# Binder edits against an Ecp2 effector domain protein

The target is the Ecp2 effector protein domain-containing protein from Zasmidium cellare ATCC 36951.

Target sequence: MQTFVTILSLLLLFSTTGFAHPAPNALASPDDVPLERRDNVRCYHGGYATTRAKLTKAIDDFCDKVHSDGGLRKNKAVEKSFSLGNSAETIISVKPKQCSAIDKDLQCKITLRQAVDECNTDSANFKQGGTVDTGCAKWRVDPNL

Starting binder sequence: DFEDLSPEEFEKYKKEFIKELEKPEKKLLKKFNLSKEQVKDLKLIFKVSKEQIKNANPEIMEAVIDKINVALYLLYKVLKEQQ

Computed backbone of the complex, before any changes:
Amino acid sequence: MQTFVTILSLLLLFSTTGFAHPAPNALASPDDVPLERRDNVRCYHGGYATTRAKLTKAIDDFCDKVHSDGGLRKNKAVEKSFSLGNSAETIISVKPKQCSAIDKDLQCKITLRQAVDECNTDSANFKQGGTVDTGCAKWRVDPNL
Amino acid sequence: DFEDLSPEEFEKYKKEFIKELEKPEKKLLKKFNLSKEQVKDLKLIFKVSKEQIKNANPEIMEAVIDKINVALYLLYKVLKEQQ
Repeated sequence: MQTFVTILSLLLLFSTTGFAHPAPNALASPDDVPLERRDNVRCYHGGYATTRAKLTKAIDDFCDKVHSDGGLRKNKAVEKSFSLGNSAETIISVKPKQCSAIDKDLQCKITLRQAVDECNTDSANFKQGGTVDTGCAKWRVDPNL
Repeated sequence: DFEDLSPEEFEKYKKEFIKELEKPEKKLLKKFNLSKEQVKDLKLIFKVSKEQIKNANPEIMEAVIDKINVALYLLYKVLKEQQ
């Protein structure tokens, strides 16, 4: 179905874009199968994009909450959603694995920033997120509309 | 916050953002088998997006960015669905 006219109309709306409701009804989950690999980082290429600034704020809030809750625990996943505006949100998660020692120096903010900064590397405004596998945990930043 | 930027910093940000749009445009044109009419419409969407960036002031810039990202996501979804 051809909806280019609808997309163009959304862009041409005069007022501020308080509208987060585009004419197409189905805000499908992104086709976010990673298309590119770097060592331990896999990048999303089909999902919603947002700014680095919004994602790094969400990362910091996520990591501060994890720290205030006593840190990561073996085999206990933590997942939270953070608003990006316009009905968009980012999912941030960590899934600790079966490791014999929990890394006390687990660098939540640095690791999650890899999912942002090592993906879409030529853009600050079109960050789609990704996953980082550190061996003892899998970390995820996934902006969605 | 864009309102905290000097006028020179804000104009630099606009120019960088306009340049950043070239990559998603090229990726969509390469990834999908588009008709001539679809190529024309896609290029128009990107042209309009660049004009909105050029005409934005700091007060509306965040809304302009969000609008463009919504449009790009919807564009990708529509093209993906037609494959």

Every structure and every change in binding described here is a computed prediction, not a measurement.

## D66N

What happens when D66, on the binder's third helix, becomes asparagine?

Prediction: The edit is expected to hurt binding. D66 forms a salt bridge with target K54 and a hydrogen bond to target N86, while the mutant cannot be placed reliably on the target. Asparagine has nearly the same shape but no charge, so the lost attraction to lysine is the likely cause. The starting design remains the current lead.

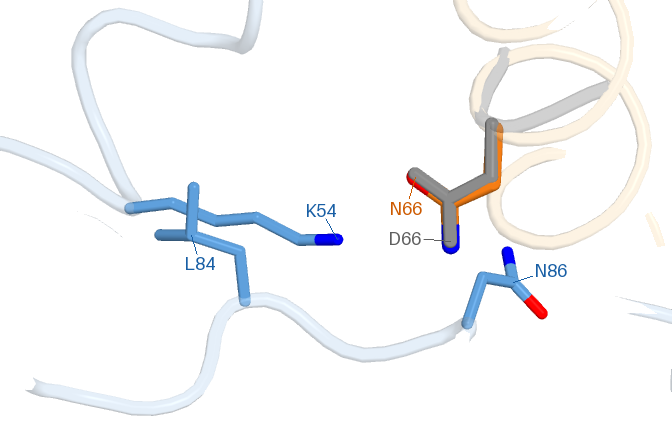
D66N overlaid on the earlier pose near target K54, L84 and N86, with the old side chain gray, the new one orange and target residues blue. Each close-up shows one of several predicted models, with close polar atoms joined by dashes; only those that persist from model to model count as bonds in the text.

## P24L and D66N

How does D66N fare alongside P24L in the binder's first helix?

Prediction: This pair is also expected to hurt. P24 has no lasting contact with the target, and the mutant again lacks a dependable bound position. Leucine does not rescue the loss of aspartate, though its own effect cannot be separated out. Neither edit is kept.

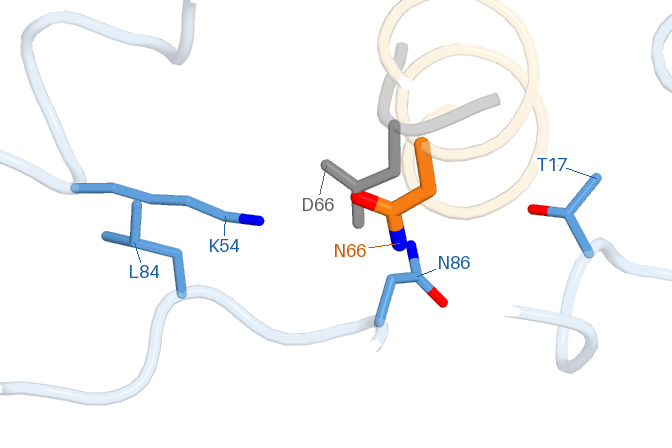
D66N overlaid on the earlier pose near target T17, K54, L84 and N86.

## Y73I

What does isoleucine do in place of Y73 on the third helix?

Prediction: It is expected to hurt, and tyrosine stays. Y73 rests against target P30, G47, Y48 and L145, whereas the mutant's placement is uncertain. A short, branched side chain probably cannot cover this patch as a flat ring does.

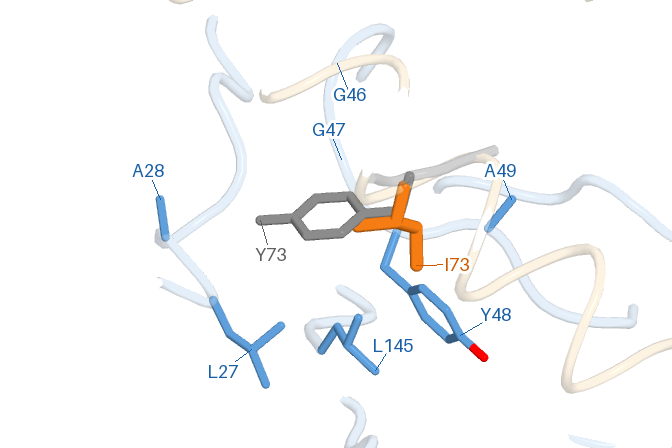
Y73I overlaid on the earlier pose near target G47, Y48 and L145.

## Y73F

What if binder Y73 becomes phenylalanine?

Prediction: Little change in binding is expected. F73 loses target P30 but still meets G47, Y48 and L145. Taken with Y73I, this suggests that the ring matters and the hydroxyl is dispensable. The current lead is unchanged.

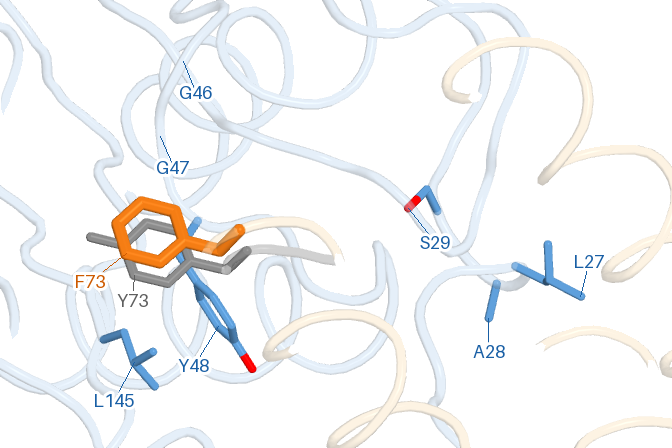
Y73F beside target G47, Y48 and L145.

## K23I and V70I

What follows from placing isoleucine at both K23 in the first helix and V70 in the third?

Prediction: Together the edits are expected to help. I23 gives up lysine's salt bridge with target D122 but still touches that residue. V70 reaches only target L145, while I70, longer by one carbon, also reaches Y48 and N86. Fuller packing is a plausible explanation, but neither edit is tested alone. This mutant becomes the current lead.

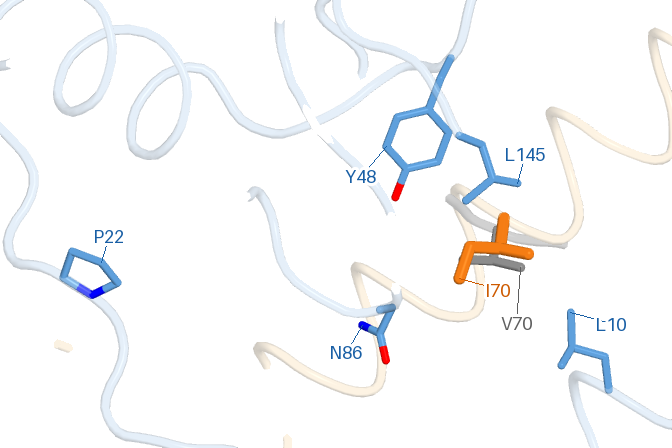
V70I among target L10, P22, Y48, N86 and L145.

## V78Y

How does the binder respond to tyrosine at V78, near the end of its third helix?

Prediction: The edit is expected to help and is carried forward. Valine touches target T3, and tyrosine extends the contact to F4. The larger ring probably covers more of this nonpolar end of the target helix. The gain comes even though binder N69 loses its hydrogen bond to the backbone of target N125.

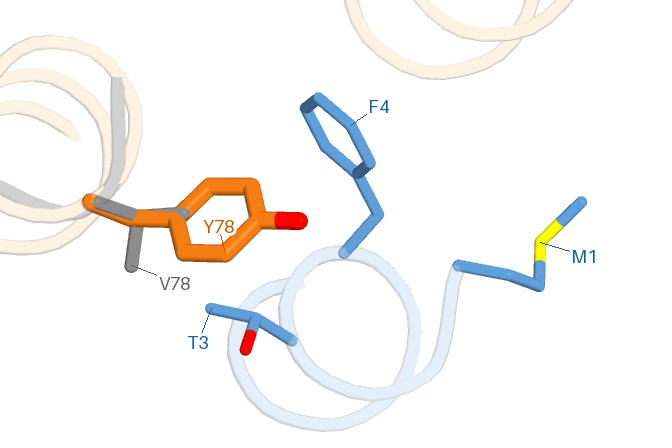
V78Y near target M1, T3 and F4, with the old binder overlaid on the new pose.

## Y76N

What is the effect of asparagine at Y76 on the third helix?

Prediction: Binding is expected to suffer, so the edit is dropped. Y76 lies against target G46, but N76 finds no regular partner and the binder shifts. Binder E20 loses its hydrogen bonds to the backbone of target A124 and N125. New contacts appear, including a salt bridge from binder K31 to target D122, but evidently do not compensate. Asparagine may be too short to reach this loop.

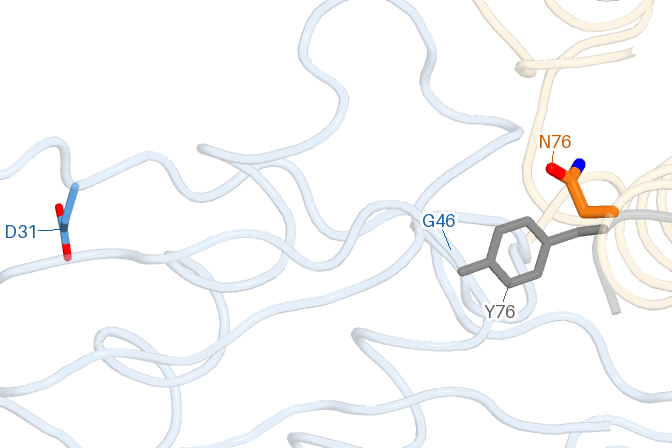
Y76N near target D31 and G46.

## Q52R

What happens with arginine at Q52, on the binder's second helix?

Prediction: It is expected to hurt badly. Q52 hydrogen-bonds to the backbone of target L11, and R52 extends this to L12 and L13. However, the binder moves, and its K67 loses a bond to the L11 backbone, although its N69 regains the one to target N125. Arginine may compete with K67 for the same site, but the contacts do not explain so large a drop. Glutamine stays.

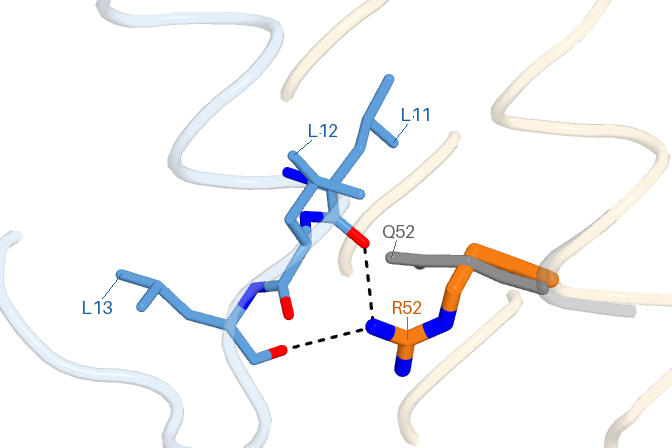
Q52R beside target L11, L12 and L13.

## L75I

Does it matter whether leucine or isoleucine occupies position 75 of the third helix?

Prediction: The swap is expected to make little difference and is not kept. Both side chains touch target F4 and I7. Elsewhere, binder L79 gains contact with F4 while binder V48 loses target L11. This greasy surface seems to accept either shape.

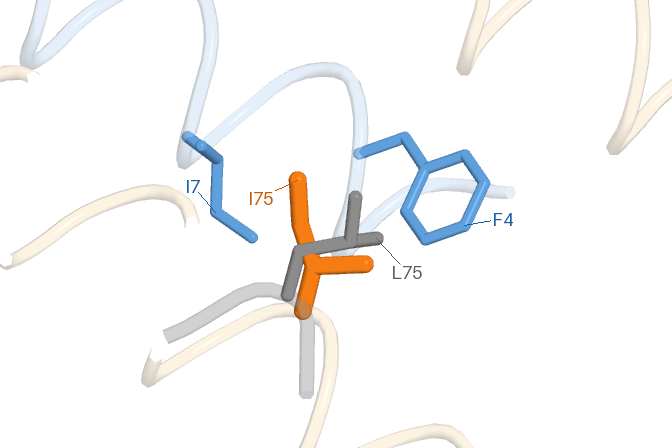
L75I against target F4 and I7.

## N69V

How does valine fare at N69, in the middle of the third helix?

Prediction: The edit is expected to hurt severely and is discarded. N69 sits against target Y48 and F126, and no trustworthy bound arrangement emerges for the mutant. Valine branches close to the backbone and has no side-chain hydrogen-bonding group, so both shape and chemistry may be poorly suited here.

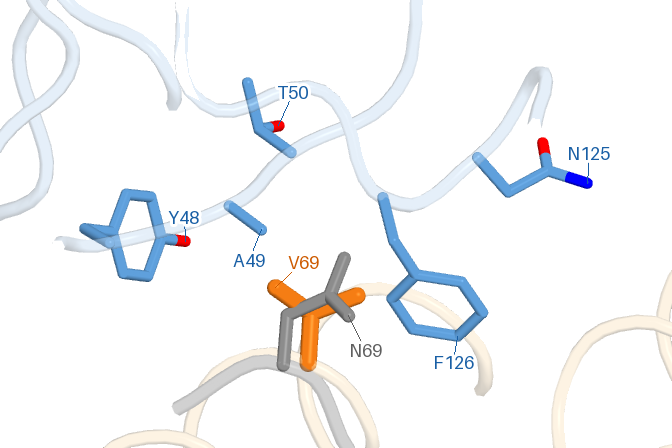
N69V near target Y48, A49, T50, N125 and F126.

## N69H

What about histidine at binder position 69?

Prediction: This edit is expected to help greatly, and the mutant becomes the current lead. H69 keeps target Y48 and F126, adds A49 and T50, and restores the hydrogen bond to the N125 backbone. A flat, polar ring seems able to fill the space between these target loops while also bonding to one of them, which valine cannot do. Elsewhere, binder K67 gains contact with target S15, and binder Q52 loses its bond to target L11.

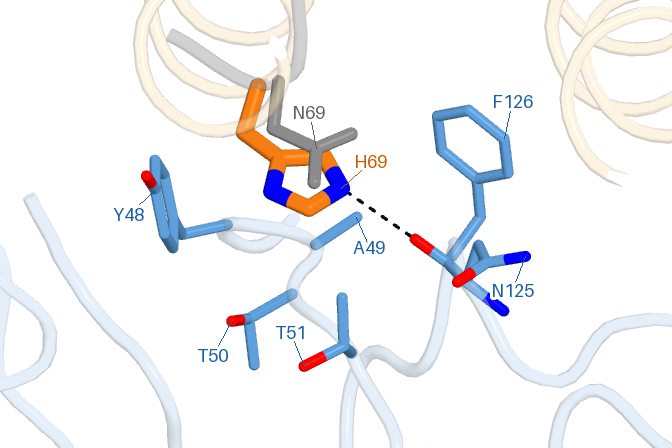
N69H among target Y48, A49, T50, T51, N125 and F126.

## D66N and L74H

What results from combining D66N with L74H, both on the third helix?

Prediction: The combination is expected to hurt, and neither edit is kept. N66 hydrogen-bonds to target K54 but lacks aspartate's salt bridge and its bond to target N86. H74 retains leucine's contact with target I7 and adds L145. Binder Q52 regains its bond to target L11, while binder K67 leaves target S15. The result fits the earlier D66N mutants, although a polar ring beside I7 could also contribute.

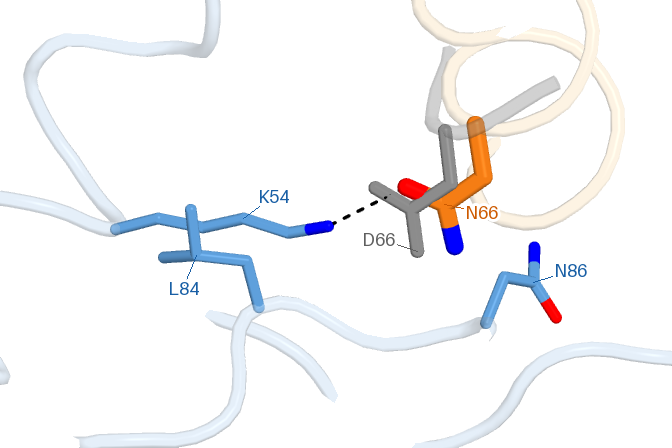
D66N near target K54, L84 and N86.

## Q38S

What does shortening Q38 to serine do in the second helix?

Prediction: Binding is expected to stay about the same. In the current lead Q38 has no persistent target partner, and S38 only grazes target M1. The position appears peripheral, and glutamine is retained.

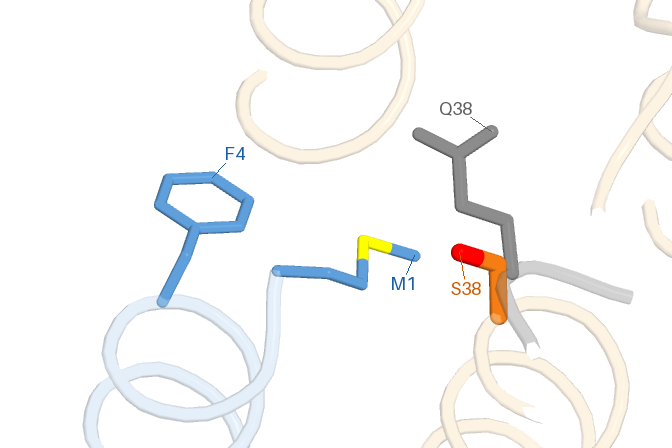
Q38S near target M1 and F4.

## I70V and Y76M

What happens if binder I70 returns to valine while Y76 becomes methionine?

Prediction: These edits are expected to hurt and are not adopted. V70 keeps target L145 but loses L10, Y48 and N86. M76 only brushes target H45, G46, G47 and Q128, where tyrosine rested on G46. The binder shifts: its F17 and E20 leave target F126, and its I23 leaves target D122. Binder K27 and K31 form salt bridges with D122, and binder F32 meets F126. Thinner packing at position 70 is a plausible cause, but the edits' effects cannot be separated.

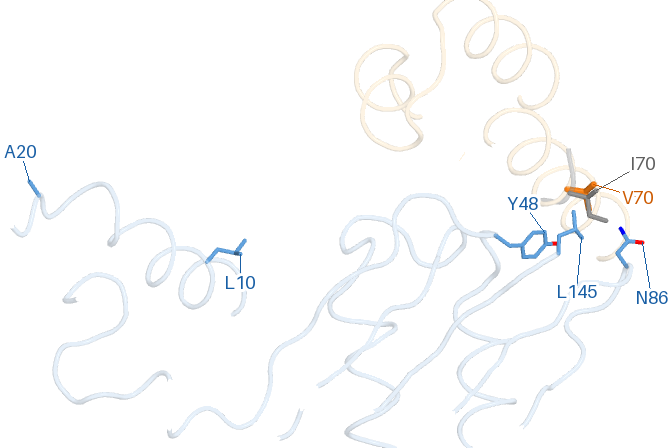
I70V among target L10, A20, Y48, N86 and L145.

## E20N

How does asparagine perform at E20 in the first helix?

Prediction: It is expected to hurt considerably, so glutamate stays. E20 hydrogen-bonds to target S123 and N125 and to the backbone of A124 and N125. N20 still touches S123 and F126 but bonds only to S123, and binder K67 loses target S15. This loop probably prefers a carboxylate, a strong hydrogen-bond acceptor, to a neutral amide.

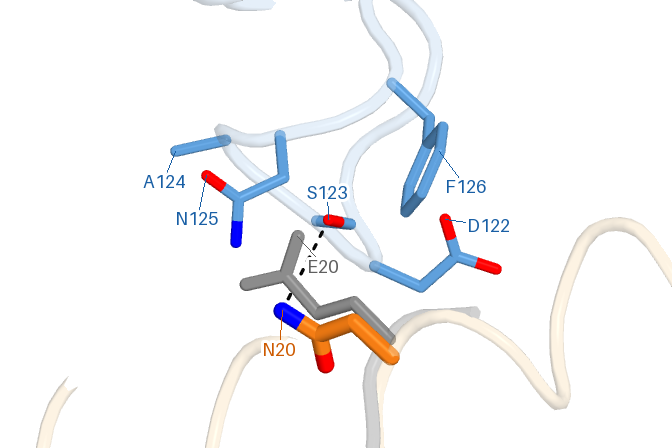
E20N beside the target loop from D122 to F126.

## E20D and Q52E

What if binder E20 becomes aspartate and Q52 becomes glutamate?

Prediction: The pair is expected to leave binding roughly unchanged and is not carried forward. D20 loses the backbone bonds but keeps those to target S123 and N125. E52, like Q52, only skims target L11 and L12, and it loses a faint contact with S15. Binder Q38 gains contact with target F4. Since aspartate is about the size of asparagine, charge may matter more than length at position 20, though the second edit clouds the comparison.

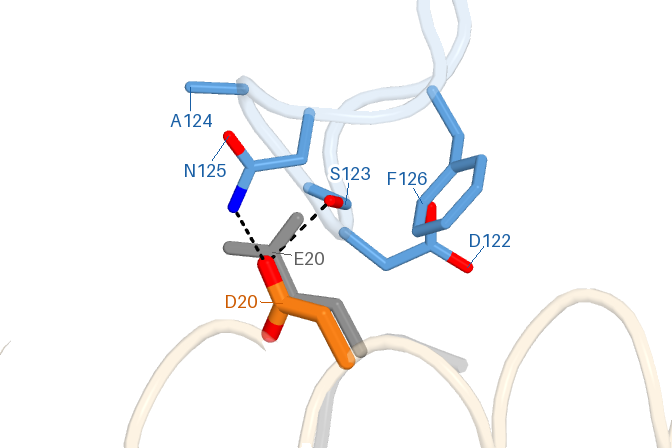
E20D beside the target loop from D122 to F126.

## Y76E

How does glutamate fare at binder Y76?

Prediction: No clear change in binding is expected, and tyrosine is retained. E76 lightly touches target G46 and G47, the binder shifts, and its Q52 regains the bond to the target L11 backbone. A ring is therefore apparently not essential here. Glutamate's reach may help, but the contacts do not clearly explain why it is tolerated when asparagine is not.

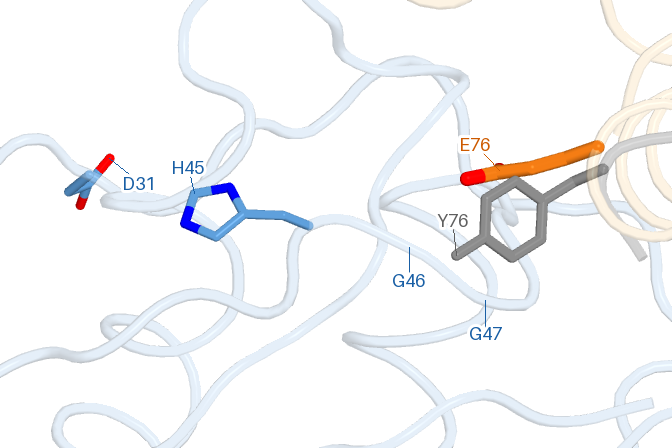
Y76E near target D31, H45, G46 and G47.

## What this target wants from a binder

The best design carries K23I, N69H, V70I and V78Y. It has a confidently modelled interface and is predicted to bind far better than the starting design.

Final binder sequence: DFEDLSPEEFEKYKKEFIKELEIPEKKLLKKFNLSKEQVKDLKLIFKVSKEQIKNANPEIMEAVIDKIHIALYLLYKYLKEQQ

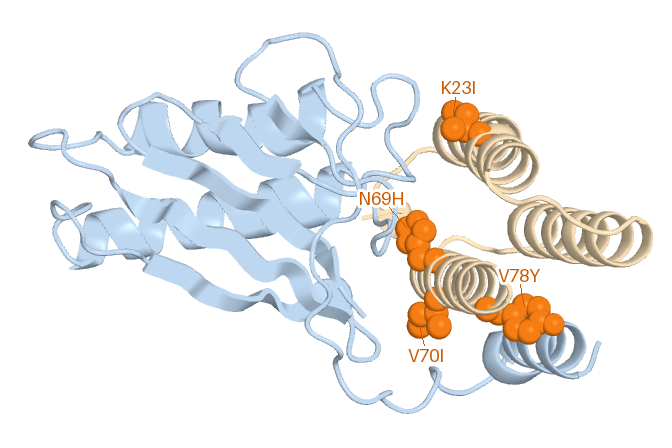
The final complex, with the target pale blue, the binder pale orange and side chains that differ from the start as orange spheres.

The predictions favor a third helix with a polar ring at position 69, between target Y48 and F126, and an aromatic ring at 73, against target G47, Y48 and L145. Isoleucine at 70 is favored too, though it is only tested in paired edits. Along the target's helix from T3 to L12, binder I45, V48, L74 and L75 supply nonpolar contacts, and tyrosine is preferred to valine at 78.

The predictions also favor acidic side chains at binder position 66, facing target K54, and at 20, facing the target loop from S123 to N125. Binder F17 and L21 support that region by touching target F126.

Position 38 tolerates serine, and 75 tolerates isoleucine. The edits to avoid, on these predictions, are neutral amides at 20 or 66, small branched side chains at 69 or 73, arginine at 52 and asparagine at 76. Extra hydrogen bonds or salt bridges do not guarantee better predicted binding when the binder shifts and gives up contacts it already has.